# Fitting a helical minibinder to a redoxin surface

A protein surface that mixes charge with grease poses an awkward chemical problem. Its nonpolar patches favor being covered, but its charged groups pay a price for leaving water unless they find a partner. Our site, on a redoxin domain-containing protein from an Acidimicrobiia bacterium, is such a surface: a short strand and a small hydrophobic helix, bordered by mostly acidic residues.

Target sequence: MIELGTPVPEVDVFDGKGAAPLPVFFDGPALLAFFRADCRRCEGVLGLVAGIGRIAKGLTVIGVSQETIEATAEFMNGIGVRMPVVIDDRPYPASSAFGFENVPAIALIENDRISWTSDGAGTSDIDELSGLLAPWTKATPLALVSDYADAAPAPSRHLSD

The starting binder has 63 residues in three helices: MTQKEILELAKIARRAFRGAEPEDWAALERGFERLIRRLAKSEAEYRRVLRIVGVGMRLGKER

The two are predicted to dock like this:
């Protein structure tokens, strides 16, 4: 797991139009949600994170997908989630740099540094995140939909796999 | 240029295009291109920096 206080990894990601180091895709505080398709818990966490993006002020919310552009669009359309997404393409340099073993995974970025992470986005982590996001959400409570709260996380993709 | 300088320039470009009217985008783009040309020490570095800063420009336009 990446150490808290580490600068955002300068690994290349791709938004379908251009590749650039990850920090280029947001300015200021950010919430990154790592995911893959065929992951039921990812469905719920992406819905939650996209909802945060609609209500938060001054916080960039962005998904980091381990799928191709086409597969990512298909997955997100299928679950009815709309949010900005970048691709962590094979060999998954962003997921590897953060040291995530599972998806969904979440990282909070403040002052261009990692201030908080969750590998697997468990319900206790979601509760903790709700408190941390109060400055941007006006203390709005966050809750993961219960039918996804019970779903297990999936393994993060790795090149060696 | 250092990687930190390139990333800062991309973020500056994003802010500049976010604040600019569409009628000024072409002139602003040329300004960034000239700046990068002046700072880059090779054609390969110029193209790499322009690619990265260009993502910033596009994101600023898309707000």

Binder helices 1 and 3 face the target, with L7, I52, V55 and L59 against the stretch around target P21, V24 and F25. All structures and binding changes here come from computation, and none has been checked by experiment. Each mutant is made from, and compared with, the best design so far, called the reference. Swaps are always in the binder.

1. Q: Do R51A, R58H and L59I together strengthen binding? A: No, predicted binding gets weaker. In the reference, these helix 3 positions supply a hydrogen bond from R51 to the target's A19 backbone, a salt bridge from R58 to target D15, and packing of L59 against target F25. The mutant has no reliable docked structure, and the blame can't be divided among its swaps.

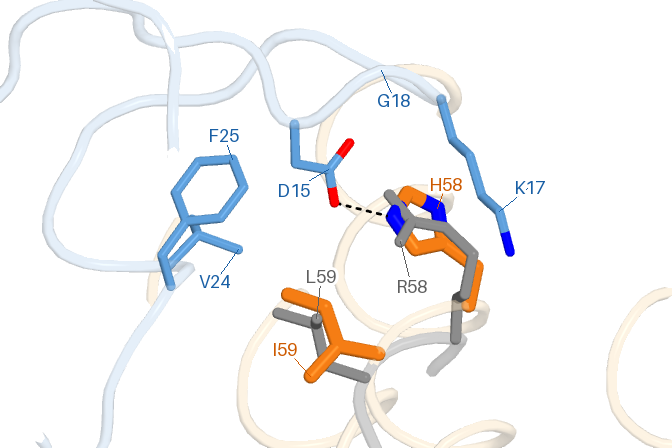
R58H and L59I near target D15, K17, V24 and F25, with old side chains in gray, new ones in orange and target residues in blue. These views use one predicted model apiece and draw its polar contacts as dashes; the text counts only contacts that most of the models share.

2. Q: Is the Q3R, R15E, E62R mutant an improvement over the reference? A: No, it's a predicted step backward. Binder R15 pairs with target D27, and binder E62 with target K17, while Q3 only grazes the surface. Reversing both charges could turn attraction into repulsion, though the mutant's placement is too uncertain to tell.

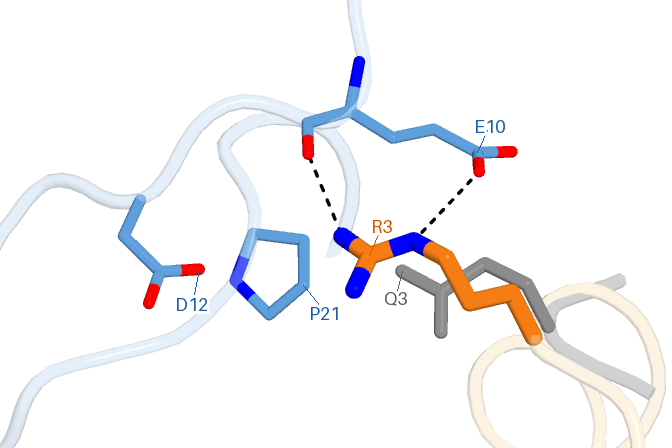
Q3R beside target E10, D12 and P21.

3. Q: What's the verdict on V55F? A: Unfavorable, with weaker computed binding. V55 sits centrally on helix 3, against target G18, A20, V24 and F25. With phenylalanine there, no trustworthy binding mode emerges. A plausible reading is that the ring is too big for a spot so close to the target's backbone.

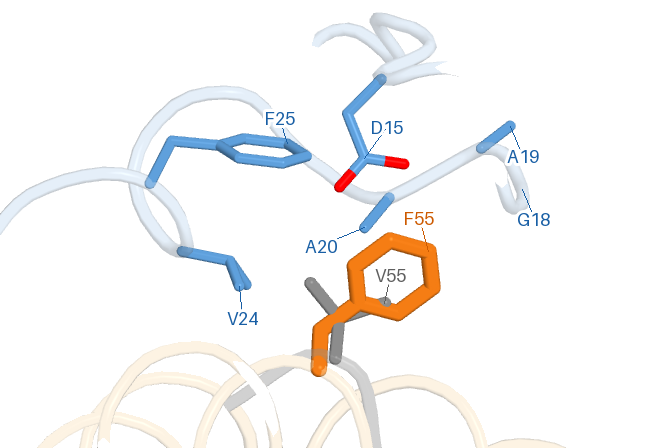
V55F among target G18, A19, A20, V24 and F25.

4. Q: Is it true that G56A leaves binding unaffected? A: No, predicted binding rises sharply, and this mutant becomes the reference. The contacts don't explain it: position 56 only brushes target V24 before and after, while binder A10 and K11 lose their packing on target V24 and P23, respectively. Alanine favors a helix much more than glycine does, so it may steady helix 3.

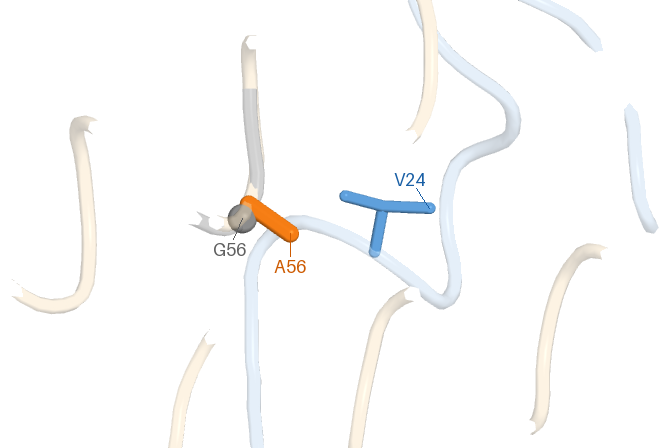
G56A next to target V24.

5. Q: Do K11M, R15L and R58A strengthen binding? A: No, modelled binding gets much weaker. K11 is only marginally in contact, but R15 and R58 form salt bridges with target D27 and D15, respectively. Nonpolar replacements can't pair with those acids, which may be why the mutant finds no convincing position on the target.

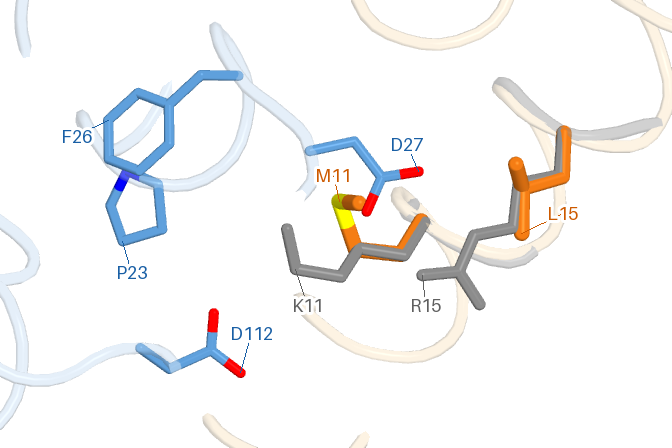
K11M and R15L laid onto the earlier design's pose, near target P23, F26, D27 and D112.

6. Q: Is R51V an improvement over the reference? A: No, the prediction puts it a step behind. Arginine reaches from helix 3 to donate a hydrogen bond to the backbone of target A19. Valine is short, has no side-chain donor and hardly reaches that residue, so the lost bond is a likely cause.

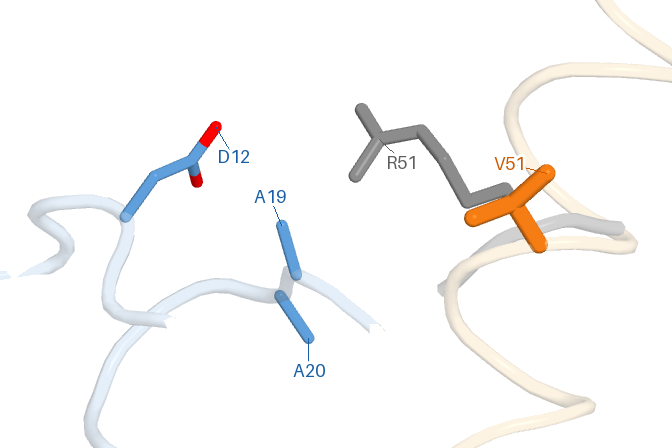
R51V beside target D12, A19 and A20.

7. Q: What's the verdict on R14K, A27E and Y46F? A: Favorable: predicted binding improves, and all three swaps enter the reference. On helix 1, R14 hydrogen-bonds to the backbone of target V24 and F25 and rests against F26. Lysine keeps the V24 bond and instead packs and forms a salt bridge with target D27, which binder R15 releases. Binder positions 27 and 46 make no lasting target contact. Lysine's combination of backbone bond and charge pair looks useful, but the credit belongs to the set.

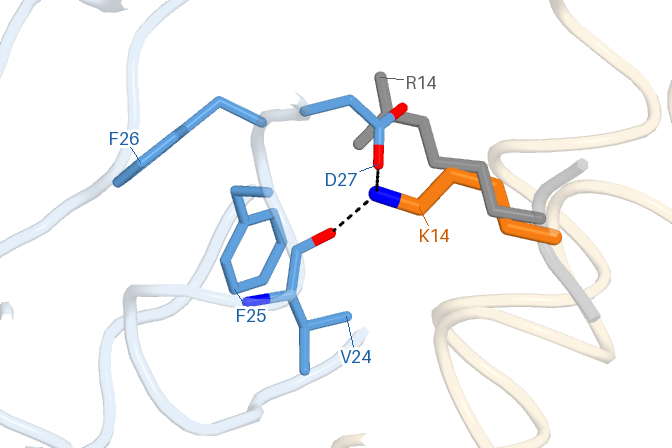
R14K with target V24, F25, F26 and D27.

8. Q: Is it true that K11R leaves binding unaffected? A: Yes, essentially unaffected in the prediction, so the reference keeps its lysine. Neither side chain holds a stable contact with the target from this helix 1 position, and the swap preserves the charge.

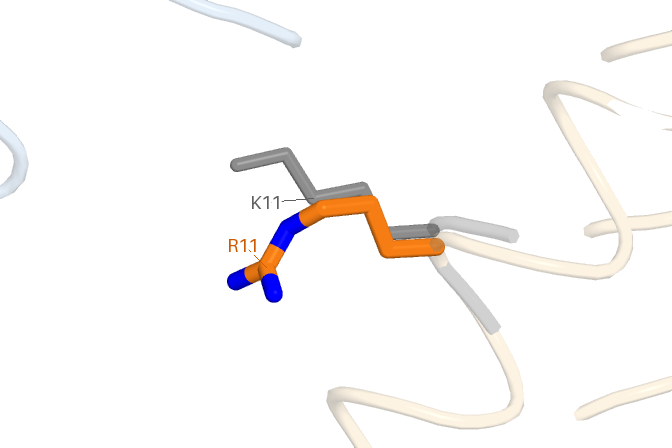
K11R, with no target residue close enough to be drawn.

9. Q: Do K14R, V55Y and R58Y strengthen binding? A: No, it is predicted to be far weaker. The swaps replace the lysine paired with target D27, the valine against target G18, A20 and F25, and the arginine paired with target D15. The resulting complex is too uncertain to read. Crowding at 55 would echo V55F, but any of the swaps could contribute.

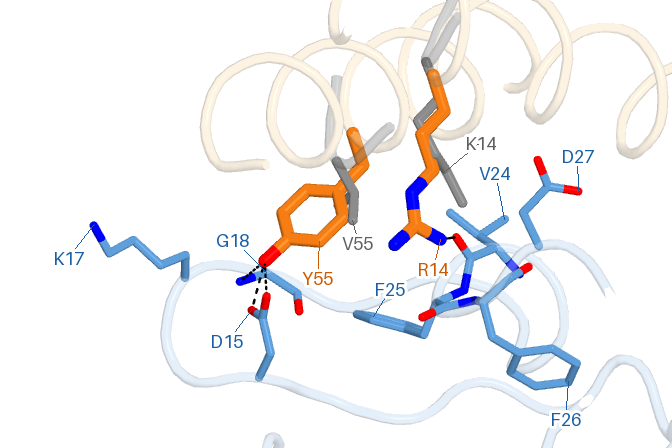
V55Y and K14R near target D15, K17, G18, V24, F25 and D27.

10. Q: Is V55R an improvement over the reference? A: No, it's a large step backward in computed binding, with no dependable docking. The target has acids nearby, but valine's immediate partners, G18, A20 and F25, are uncharged. Arginine probably brings both too much bulk and a charge that is costly to bury.

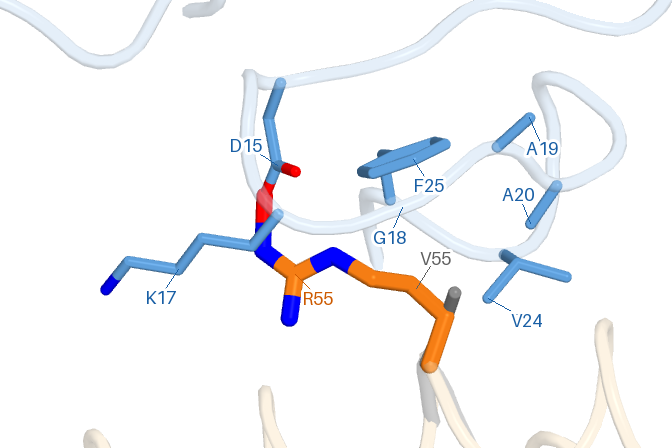
V55R near target D15, K17, G18, A20 and F25.

11. Q: What's the verdict on K11R, F17M and R38E? A: Favorable, with better predicted binding, and the reference takes all three. R11 now just grazes target D112, while binder positions 17 and 38, on helices 1 and 2, stay without steady target contacts. Since K11R alone was neutral, the gain presumably involves the other swaps or the combination. The interface offers no clear explanation.

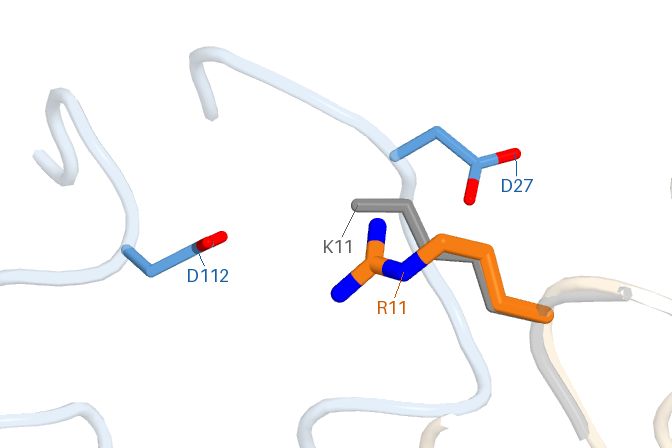
K11R near target D27 and D112.

12. Q: Is it true that L59N leaves binding unaffected? A: No, expected binding drops steeply. Leucine on helix 3 covers target V24 and F25, whereas polar asparagine only skims them and D15. Binder V55 picks up V24, but the salt bridges from binder K14 to target D27 and binder E62 to target K17 disappear. This suggests that the hydrophobic contact also holds the surrounding charge pairs in position.

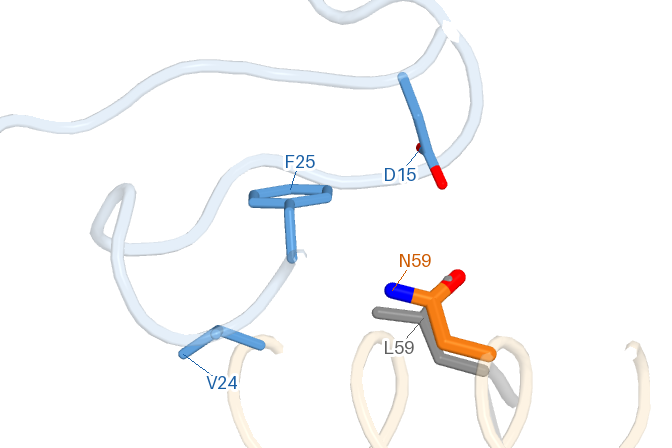
L59N beside target D15, V24 and F25.

13. Q: Do R11H, R18Y and R58I strengthen binding? A: No, predicted binding falls a long way. R11 is peripheral, but in this reference R18 on helix 1 pairs with target D27, and R58 still pairs with target D15. The mutant can't be placed with confidence. Stripping positive charge from both helices is a plausible cause.

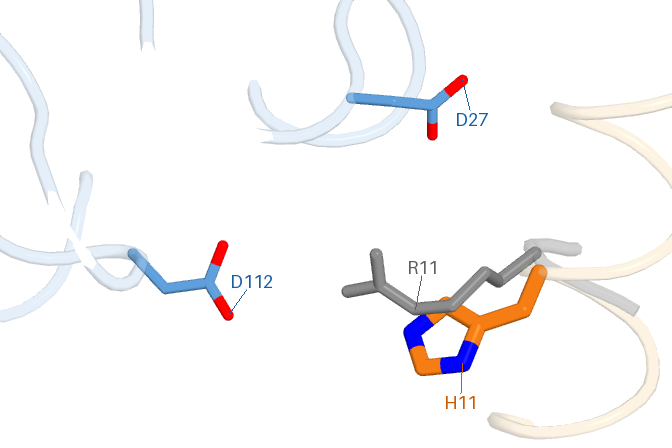
R11H laid onto the earlier design's pose, near target D27 and D112.

14. Q: Is Q3R by itself an improvement over the reference? A: No, it's a step backward in the model. Glutamine, near the start of helix 1, lies against target E10. Arginine keeps that contact and adds a salt bridge, so the contacts don't account for the loss. An exposed charge pair may simply earn too little to offset the cost of fixing a flexible side chain.

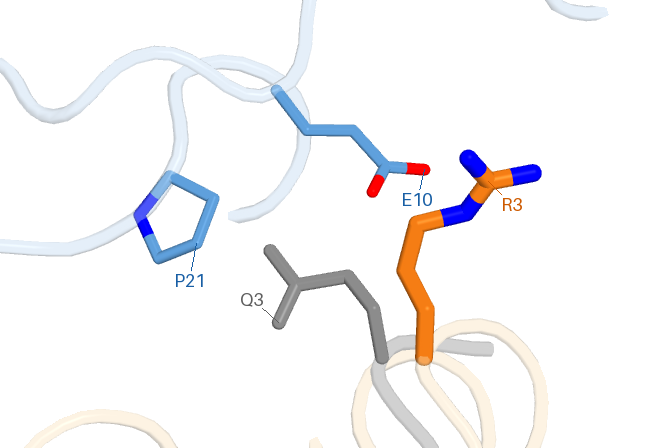
Q3R beside target E10 and P21.

15. Q: What's the verdict on K14R, R18M and V55I? A: Unfavorable: modelled binding weakens. R14 returns to bonding with the backbone of target V24 and F25 and resting on F26. Positions 14 and 18 both let go of target D27, which binder R11 and R15 take over. I55 keeps target G18 and F25 but trades A20 for A19, and binder R51 loses the salt bridge it makes with target D12 in the reference. The larger isoleucine might nudge helix 3, though its effect isn't isolated.

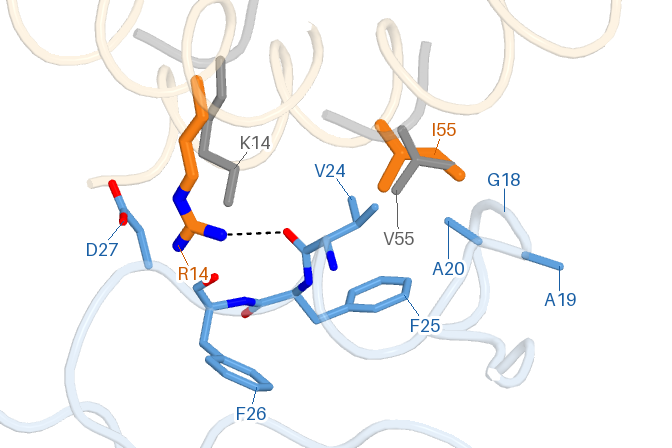
V55I and K14R with target G18, A19, A20, V24, F25 and D27.

16. Q: Is it true that R51Y leaves binding unaffected? A: No, predicted binding drops heavily. Tyrosine looks busy, hydrogen-bonding to target D15 and the G18 backbone and lying against K17, G18 and A19. But arginine's links to target D12 and the A19 backbone are gone. Binder V55 shifts off target G18 and A20 toward V24, and binder R58 stops packing on target K17. A new bond from binder Q3 to the target's E10 backbone doesn't compensate. As with R51V, arginine's reach and charge seem hard to replace.

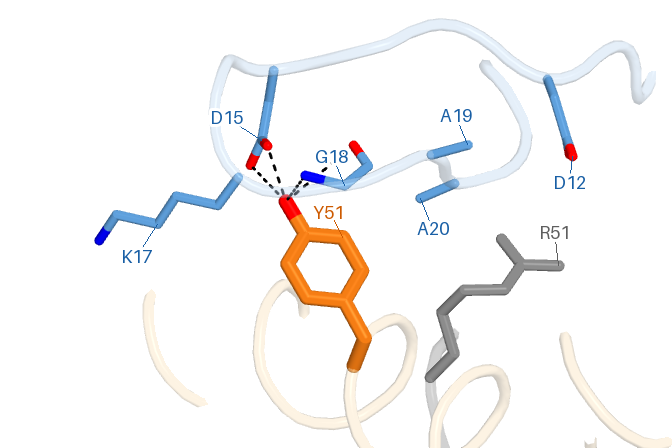
R51Y with target D12, D15, K17, G18 and A19.

17. Q: Do L7A, R18K and R58I strengthen binding? A: No, computed binding is much weaker, and the docking is unreliable. L7 on helix 1 rests on target E10 and P21, which alanine may be too short to cover. R18K keeps a positive charge for target D27, while R58I removes the one paired with target D15. Every mutant lacking R58 fares worse in the predictions, but each carries other swaps too.

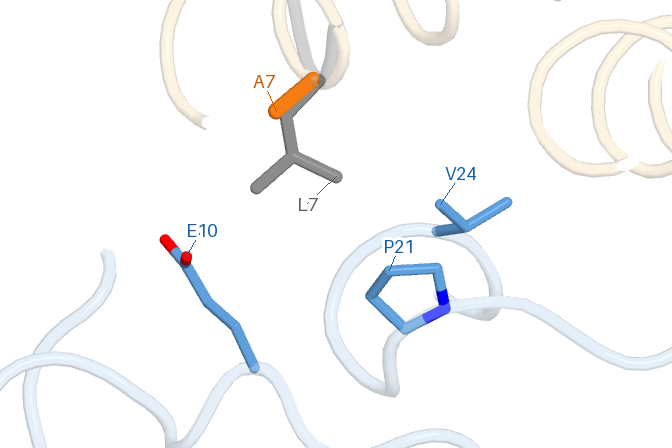
L7A laid onto the earlier design's pose, near target E10, P21 and V24.

The best design is mutant 11, which carries K11R, R14K, F17M, A27E, R38E, Y46F and G56A. It is predicted to bind far better than the start, and its interface is modelled with confidence.

Final sequence: MTQKEILELARIAKRAMRGAEPEDWAELERGFERLIRELAKSEAEFRRVLRIVGVAMRLGKER

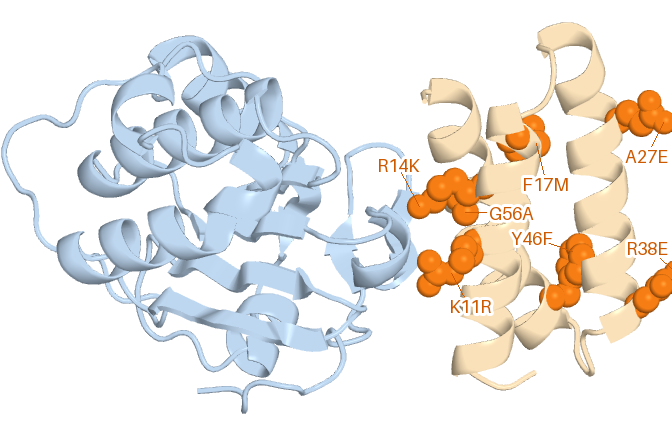
The whole final complex, with the target in pale blue, the binder in pale orange and side chains that differ from the start as orange spheres.

What does this target want from a binder? The predictions favor a closely fitted nonpolar center: compact V55 against target G18, A20 and F25, and hydrophobic L59 over target V24 and F25. Binder L7 and I52 cover target P21, though neither is tested alone. Alanine is strongly preferred to glycine at 56, perhaps for the helix's sake.

Around that center, the predictions favor long, charged side chains. R51, which reaches target D12 and the A19 backbone, has the clearest support. Binder K14 and R18 with target D27, R58 with target D15, and E62 with target K17 complete the rim, although their evidence comes from combined swaps. Neutral Q3 is preferred to arginine beside target E10.

The changes to avoid, on these predictions, are bulk or charge at 55, a small polar residue at 59, and stripping or reversing the rim's charges. A new salt bridge or hydrogen bond is not enough reason to keep a swap, especially if it disturbs the packing next door.